The target is small ribosomal subunit protein bS16 from the Patescibacteria group.

Target sequence: MTIIRLTRVGRRNQPFFRVVVTEKSRSTKSKVLEIVGSFNPRDRTKSLVLKKERILYWISKGSQVSDTVHNLLISGGVLTGSKRRVTPKTLKKKKGTVVAAPTKSEKQA

Starting nanobody, numbered sequentially along its chain: EVQLVESGGGLVQPGGSLRLSCAASGRSSFRLREAWYRQAPGKGRELVAGIYWNGSTNYADSVKGRFTISRDNAKNTLYLQMNSLRPEDTAVYYCVARGLRLNPRNWGDLDIPEYWGQGTLVTVSS

Every structure and every effect on binding described here is a computer prediction, not a measurement.

What does Arg33Thr do in the binder's CDR1 loop? It is predicted to impair binding, so the starting design remains the reference, the best design so far. Arg33 hydrogen-bonds to the backbone of target Ala109. Threonine may be too short to reach it, but the variant cannot be placed reliably on the target.

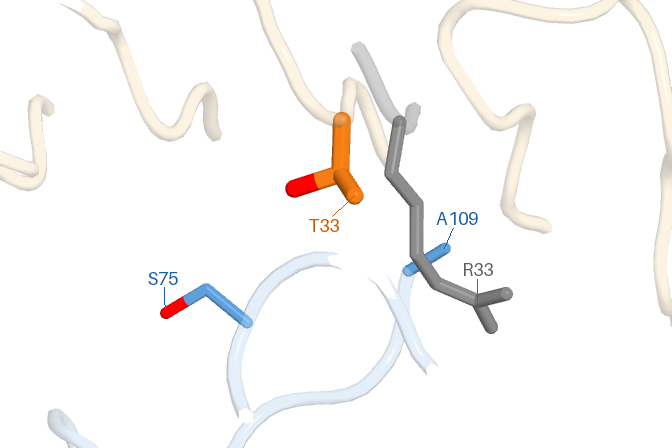
Arg33Thr with target Ser75 and Ala109, showing the old side chain in gray, the new one in orange and target residues in blue. Here and below, any dashes link polar atoms that lie close in one sampled model; the text follows the consensus of the predictions, so the two can differ.

How does Trp107Tyr fare in CDR3? The modelled interaction gets much stronger, and this variant becomes the reference. Tryptophan lies against target Leu6, Thr7, Arg8 and Phe17, whereas tyrosine only grazes Arg8. The smaller ring may let the loop settle better: binder Leu102 replaces Pro104 against target Phe17, binder Asp109 hydrogen-bonds to target Thr68, and binder Leu110 reaches target Leu6.

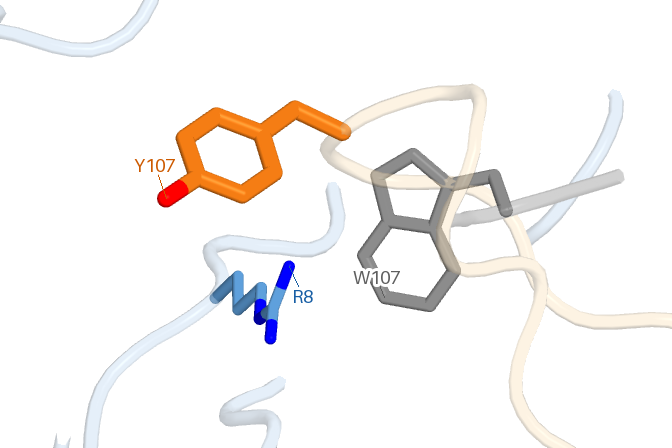
Trp107Tyr beside target Arg8, with the old binder laid onto the new pose.

What follows from Leu32His in CDR1? Predicted binding diminishes sharply, and the swap is dropped. Leucine rests on target Leu72, Ser75 and Gly76 at the end of a helix. The histidine variant has no dependable pose, suggesting that a polar ring suits this patch poorly.

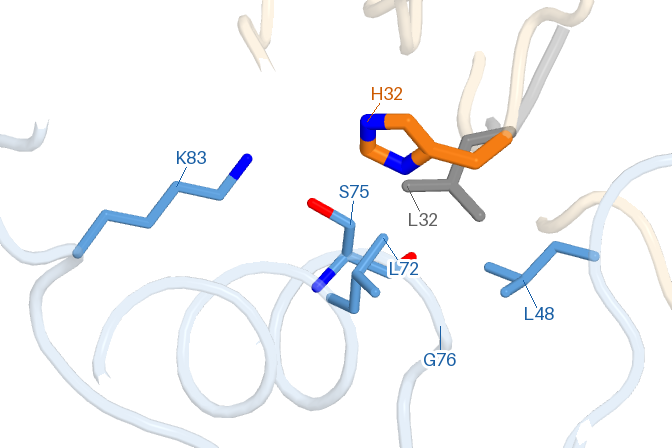
Leu32His with target Leu48, Leu72, Ser75, Gly76 and Lys83.

What happens with Tyr52Thr + Leu110Ile, in CDR2 and CDR3? The pair ranks far lower than the reference. Binder Tyr52 covers target Ser75, Gly76 and Gly77, while binder Leu110 nestles against target Leu6, Phe17 and Phe39. The variant's placement is uncertain. Either beta-branched replacement could spoil the packing, and this trial cannot separate them.

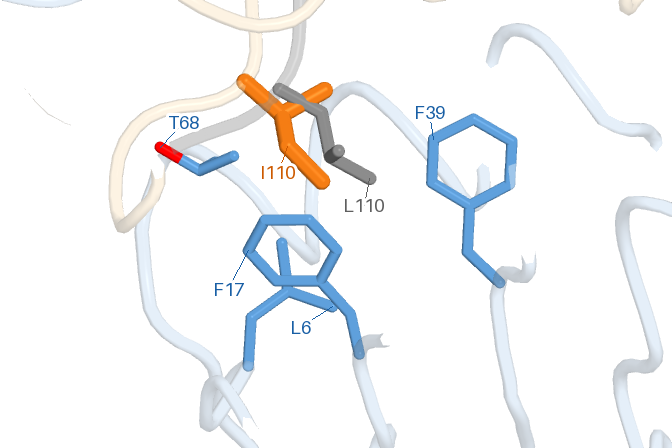
Leu110Ile with target Leu6, Phe17, Phe39 and Thr68.

How does CDR3 respond to Tyr107Pro + Gly108Asp? Together they are predicted to improve binding, and both are carried forward. The backbone of Pro107 hydrogen-bonds to target Arg8, which tyrosine only brushed. Gly108 skimmed target Leu6 and Phe17, and Asp108 skims Arg8 and Phe17. A stiffer loop or an acid near the arginine could help, but neither swap is tested alone.

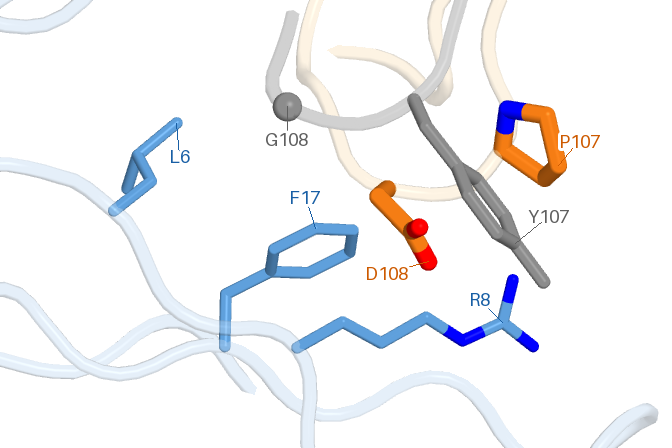
Tyr107Pro + Gly108Asp with target Leu6, Arg8 and Phe17.

Where does Arg33Ser + Leu110Phe rank? It ranks lower and is set aside. Ser33 turns a faint contact with target Ser75 into a hydrogen bond to its backbone, and binder Glu114 gains a salt bridge to target Lys83. Phe110 keeps target Leu6 but trades Phe17 and Phe39 for Thr68 and Leu72. Leaving those aromatic rings may outweigh the polar gains, though either swap could be responsible.

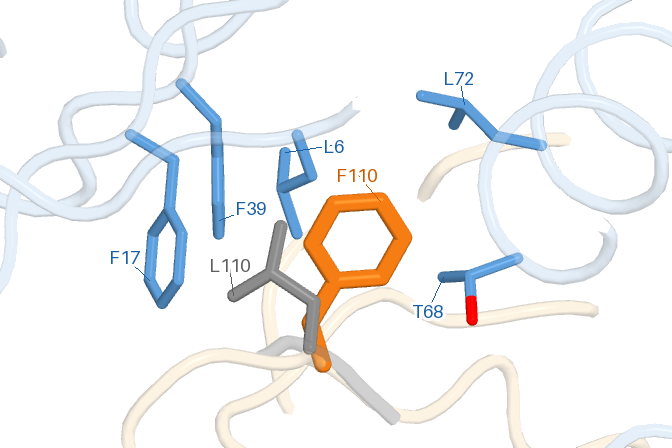
Leu110Phe with target Leu6, Phe17, Phe39, Thr68 and Leu72.

What is the effect of Asn54Asp in CDR2? Predicted binding is about the same, so the reference keeps asparagine. Asn54 has no consistent partner, while aspartate forms a salt bridge with target Lys52. The cost of drawing both charges away from water may cancel their attraction.

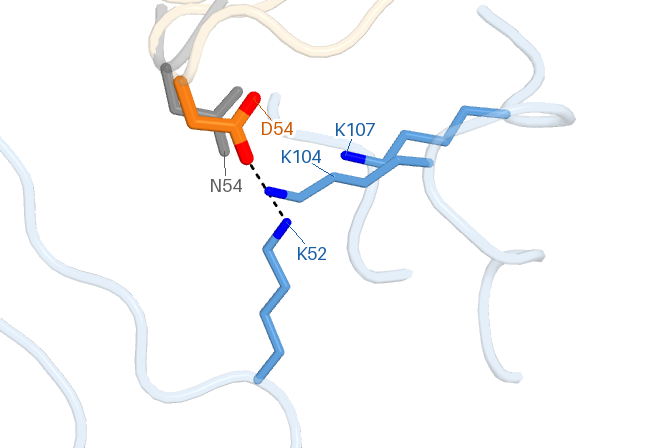
Asn54Asp with target Lys52, Lys104 and Lys107.

What comes of Pro107Ala + Glu114Asp in CDR3? The combination is computed to be strongly unfavorable. Ala107 settles on target Leu6 and Phe17 without proline's hydrogen bond to Arg8. Position 114 exchanges glancing contacts with target Lys94 and Lys95 for a salt bridge to Lys83. Among other shifts, binder Leu102 leaves target Pro15 and Phe17, and binder Leu32 moves from target Leu72 to Leu48. This rearrangement may be the cost, but it cannot be assigned to one swap.

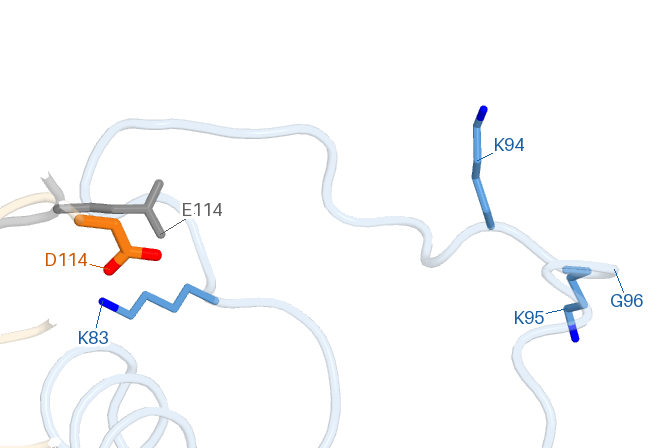
Glu114Asp with target Lys83, Lys94, Lys95 and Gly96.

How does Leu102Ile compare in CDR3? It ranks about level with the reference and is not kept. Both isomers lie against target Pro15 and Phe17, so this spot seems to accept either shape. New contacts from binder Arg98 and Ile112 to target Ser75 bring no clear benefit.

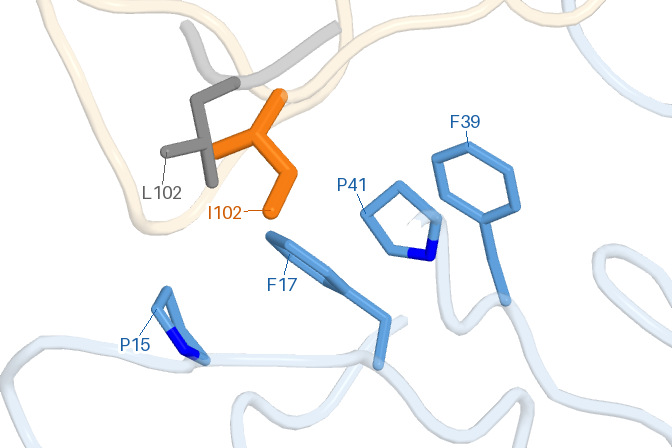
Leu102Ile with target Pro15, Phe17, Phe39 and Pro41.

What does Arg33Gln change in CDR1? It is predicted to boost binding and joins the reference. By now Arg33 only brushes target Ser75, and glutamine does the same. The pose shifts, but the contacts do not explain the gain.

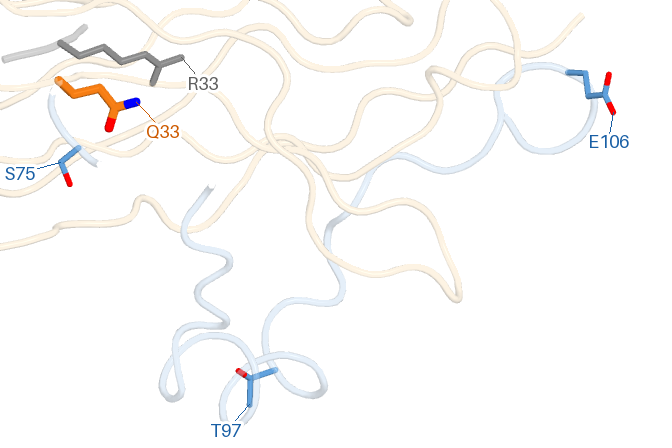
Arg33Gln with target Ser75, Thr97 and Glu106.

How does Leu110Val affect the interface? The modelled interaction gets weaker, so leucine stays. Valine meets the same target residues, Leu6, Phe17 and Phe39. Being one carbon smaller and branched nearer the backbone, it probably fills the space between them less well.

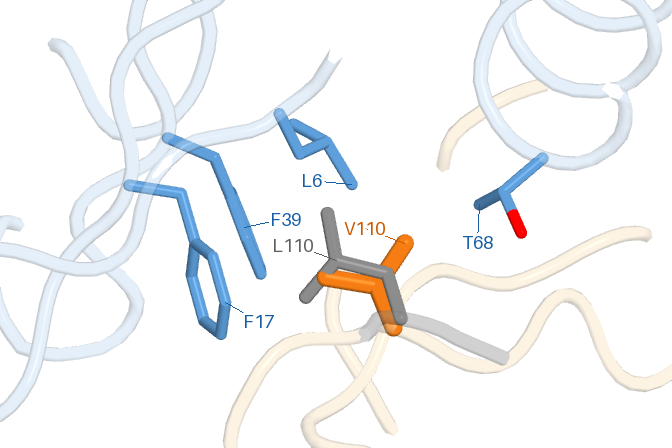
Leu110Val with target Leu6, Phe17, Phe39 and Thr68, the old binder laid onto the new pose.

What results from Asp108Asn? Computed binding is essentially unchanged, and the reference stands. Both side chains make only light contact with target Arg8 and Phe17. Since asparagine is similar in shape but neutral, the negative charge appears to matter little here.

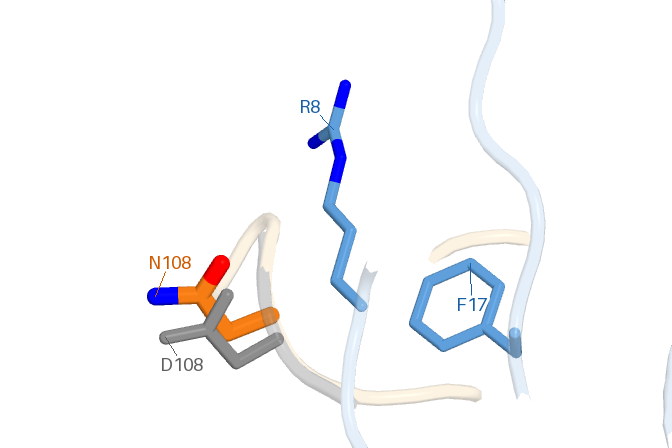
Asp108Asn with target Arg8 and Phe17, the old binder superimposed on the new pose.

Where does Leu110Ala leave the design? It ranks lower than the reference. Leucine's packing against target Leu6, Phe17 and Phe39 gives way to slight contact with Leu6 and Thr68. Binder Leu102 and Pro107 pick up contacts nearby, but Leu102 loses target Pro15 and binder Asp109 loses target Thr68. A methyl group seems too small to keep the loop seated as before.

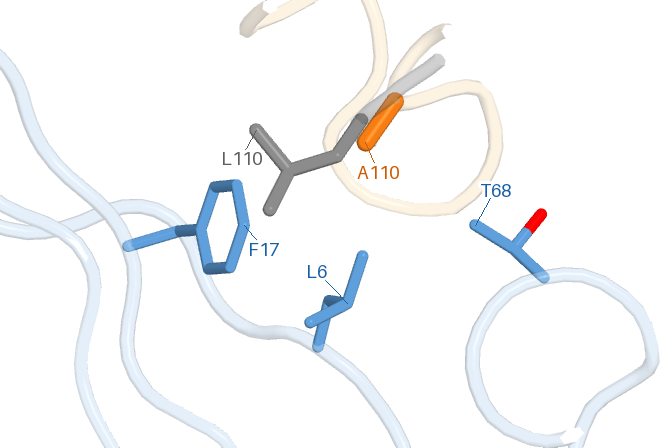
Leu110Ala with target Leu6, Phe17 and Thr68, the old binder laid onto the new pose.

What does Tyr52Lys do in CDR2? It is predicted to impair binding severely and is discarded. Lysine retains target Gly76 and Gly77 but loses Ser75. Glycines leave the backbone exposed, and a flat ring probably covers that surface better than a flexible, charged chain.

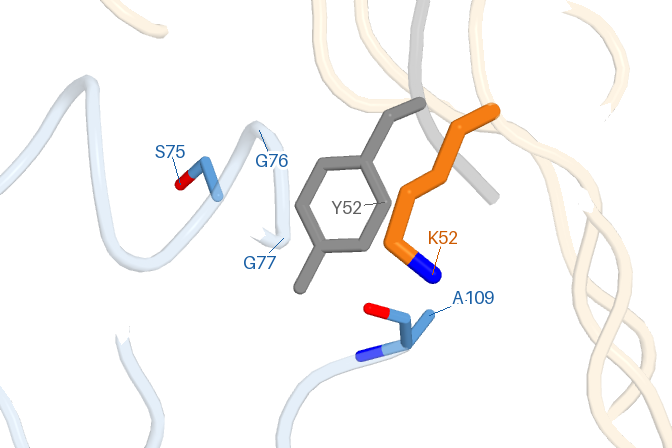
Tyr52Lys with target Ser75, Gly76, Gly77 and Ala109.

How does Asp109Lys fare in CDR3? This swap is computed to be unfavorable, so aspartate remains. Asp109 sits against target Thr68 and hydrogen-bonds to it, whereas lysine merely grazes target Phe17. A lysine side chain cannot accept that bond, which plausibly explains the loss.

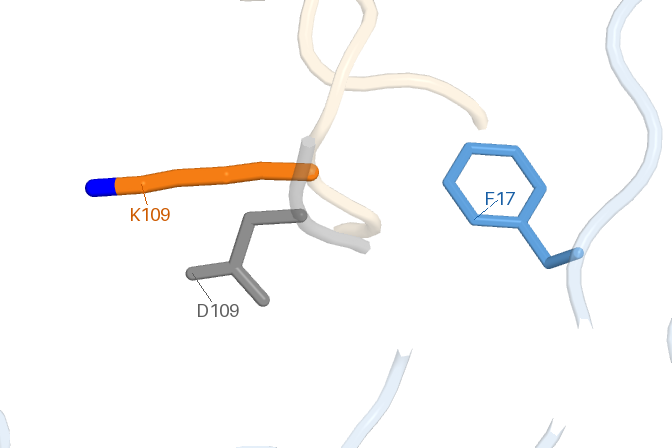
Asp109Lys beside target Phe17, with the old binder superimposed on the new pose.

What happens to CDR1 with Phe30Gln + Leu32Asn? The modelled interaction gets much weaker, and no reliable pose emerges. In the reference, binder Phe30 lies on target Phe39, Ser47 and Leu48, and binder Leu32 on target Leu72, Ser75 and Gly76. Polar amides likely substitute poorly for this hydrophobic packing, though each swap's share is unknown.

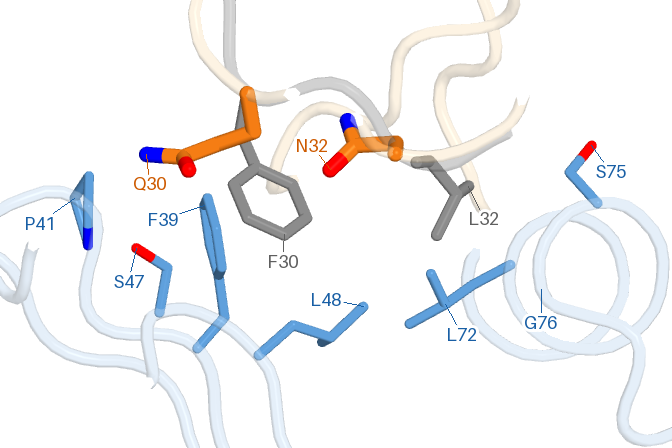
Phe30Gln + Leu32Asn laid onto the earlier design's pose, with target Phe39, Pro41, Ser47, Leu48, Leu72, Ser75 and Gly76.

What is the effect of Ile112Leu in CDR3? Predicted binding holds about steady, and the swap is not adopted. Either side chain rests on target Asn71 and Leu72, suggesting that this helix face tolerates both branching patterns.

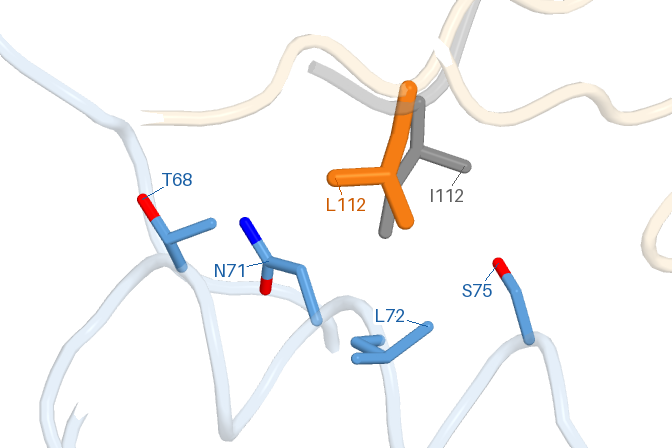
Ile112Leu with target Thr68, Asn71, Leu72 and Ser75, the old binder laid onto the new pose.

The best design of the series carries Arg33Gln + Trp107Pro + Gly108Asp relative to the start. It ranks far higher than the start, and its interface is predicted with confidence.

Its sequence: EVQLVESGGGLVQPGGSLRLSCAASGRSSFRLQEAWYRQAPGKGRELVAGIYWNGSTNYADSVKGRFTISRDNAKNTLYLQMNSLRPEDTAVYYCVARGLRLNPRNPDDLDIPEYWGQGTLVTVSS

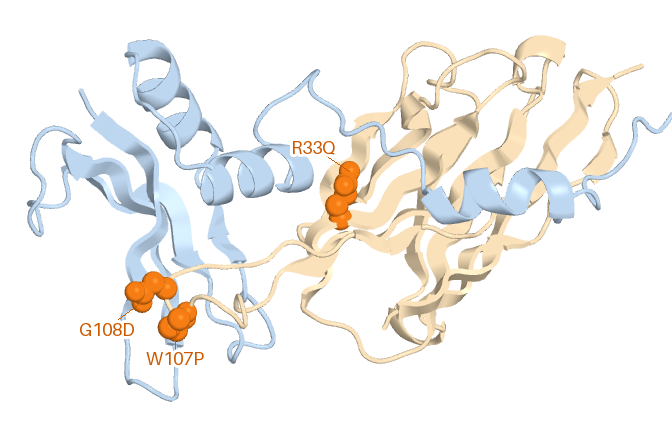
The whole final complex, with the target in pale blue, the binder in pale orange and the side chains that differ from the start as orange spheres.

Against this target, the predictions favor hydrophobic coverage of the strands and adjoining helix. In CDR3, leucine is the preferred residue tried at 110, facing target Leu6, Phe17 and Phe39, while binder positions 102 and 112 take leucine or isoleucine. The helix end around target Ser75 and Gly76 favors binder Leu32 and an aromatic Tyr52. Binder Phe30, Trp53 and Leu100 gather around target Leu48, although none is varied alone.

Around that core, the predictions favor binder Asp109 bonding to target Thr68, glutamine at binder position 33, and binder Pro107 beside target Arg8, followed by aspartate or asparagine. They disfavor tryptophan at 107, polar residues at 32, lysine at 52 or 109, a smaller side chain at 110, and salt bridges gained at the expense of hydrophobic packing.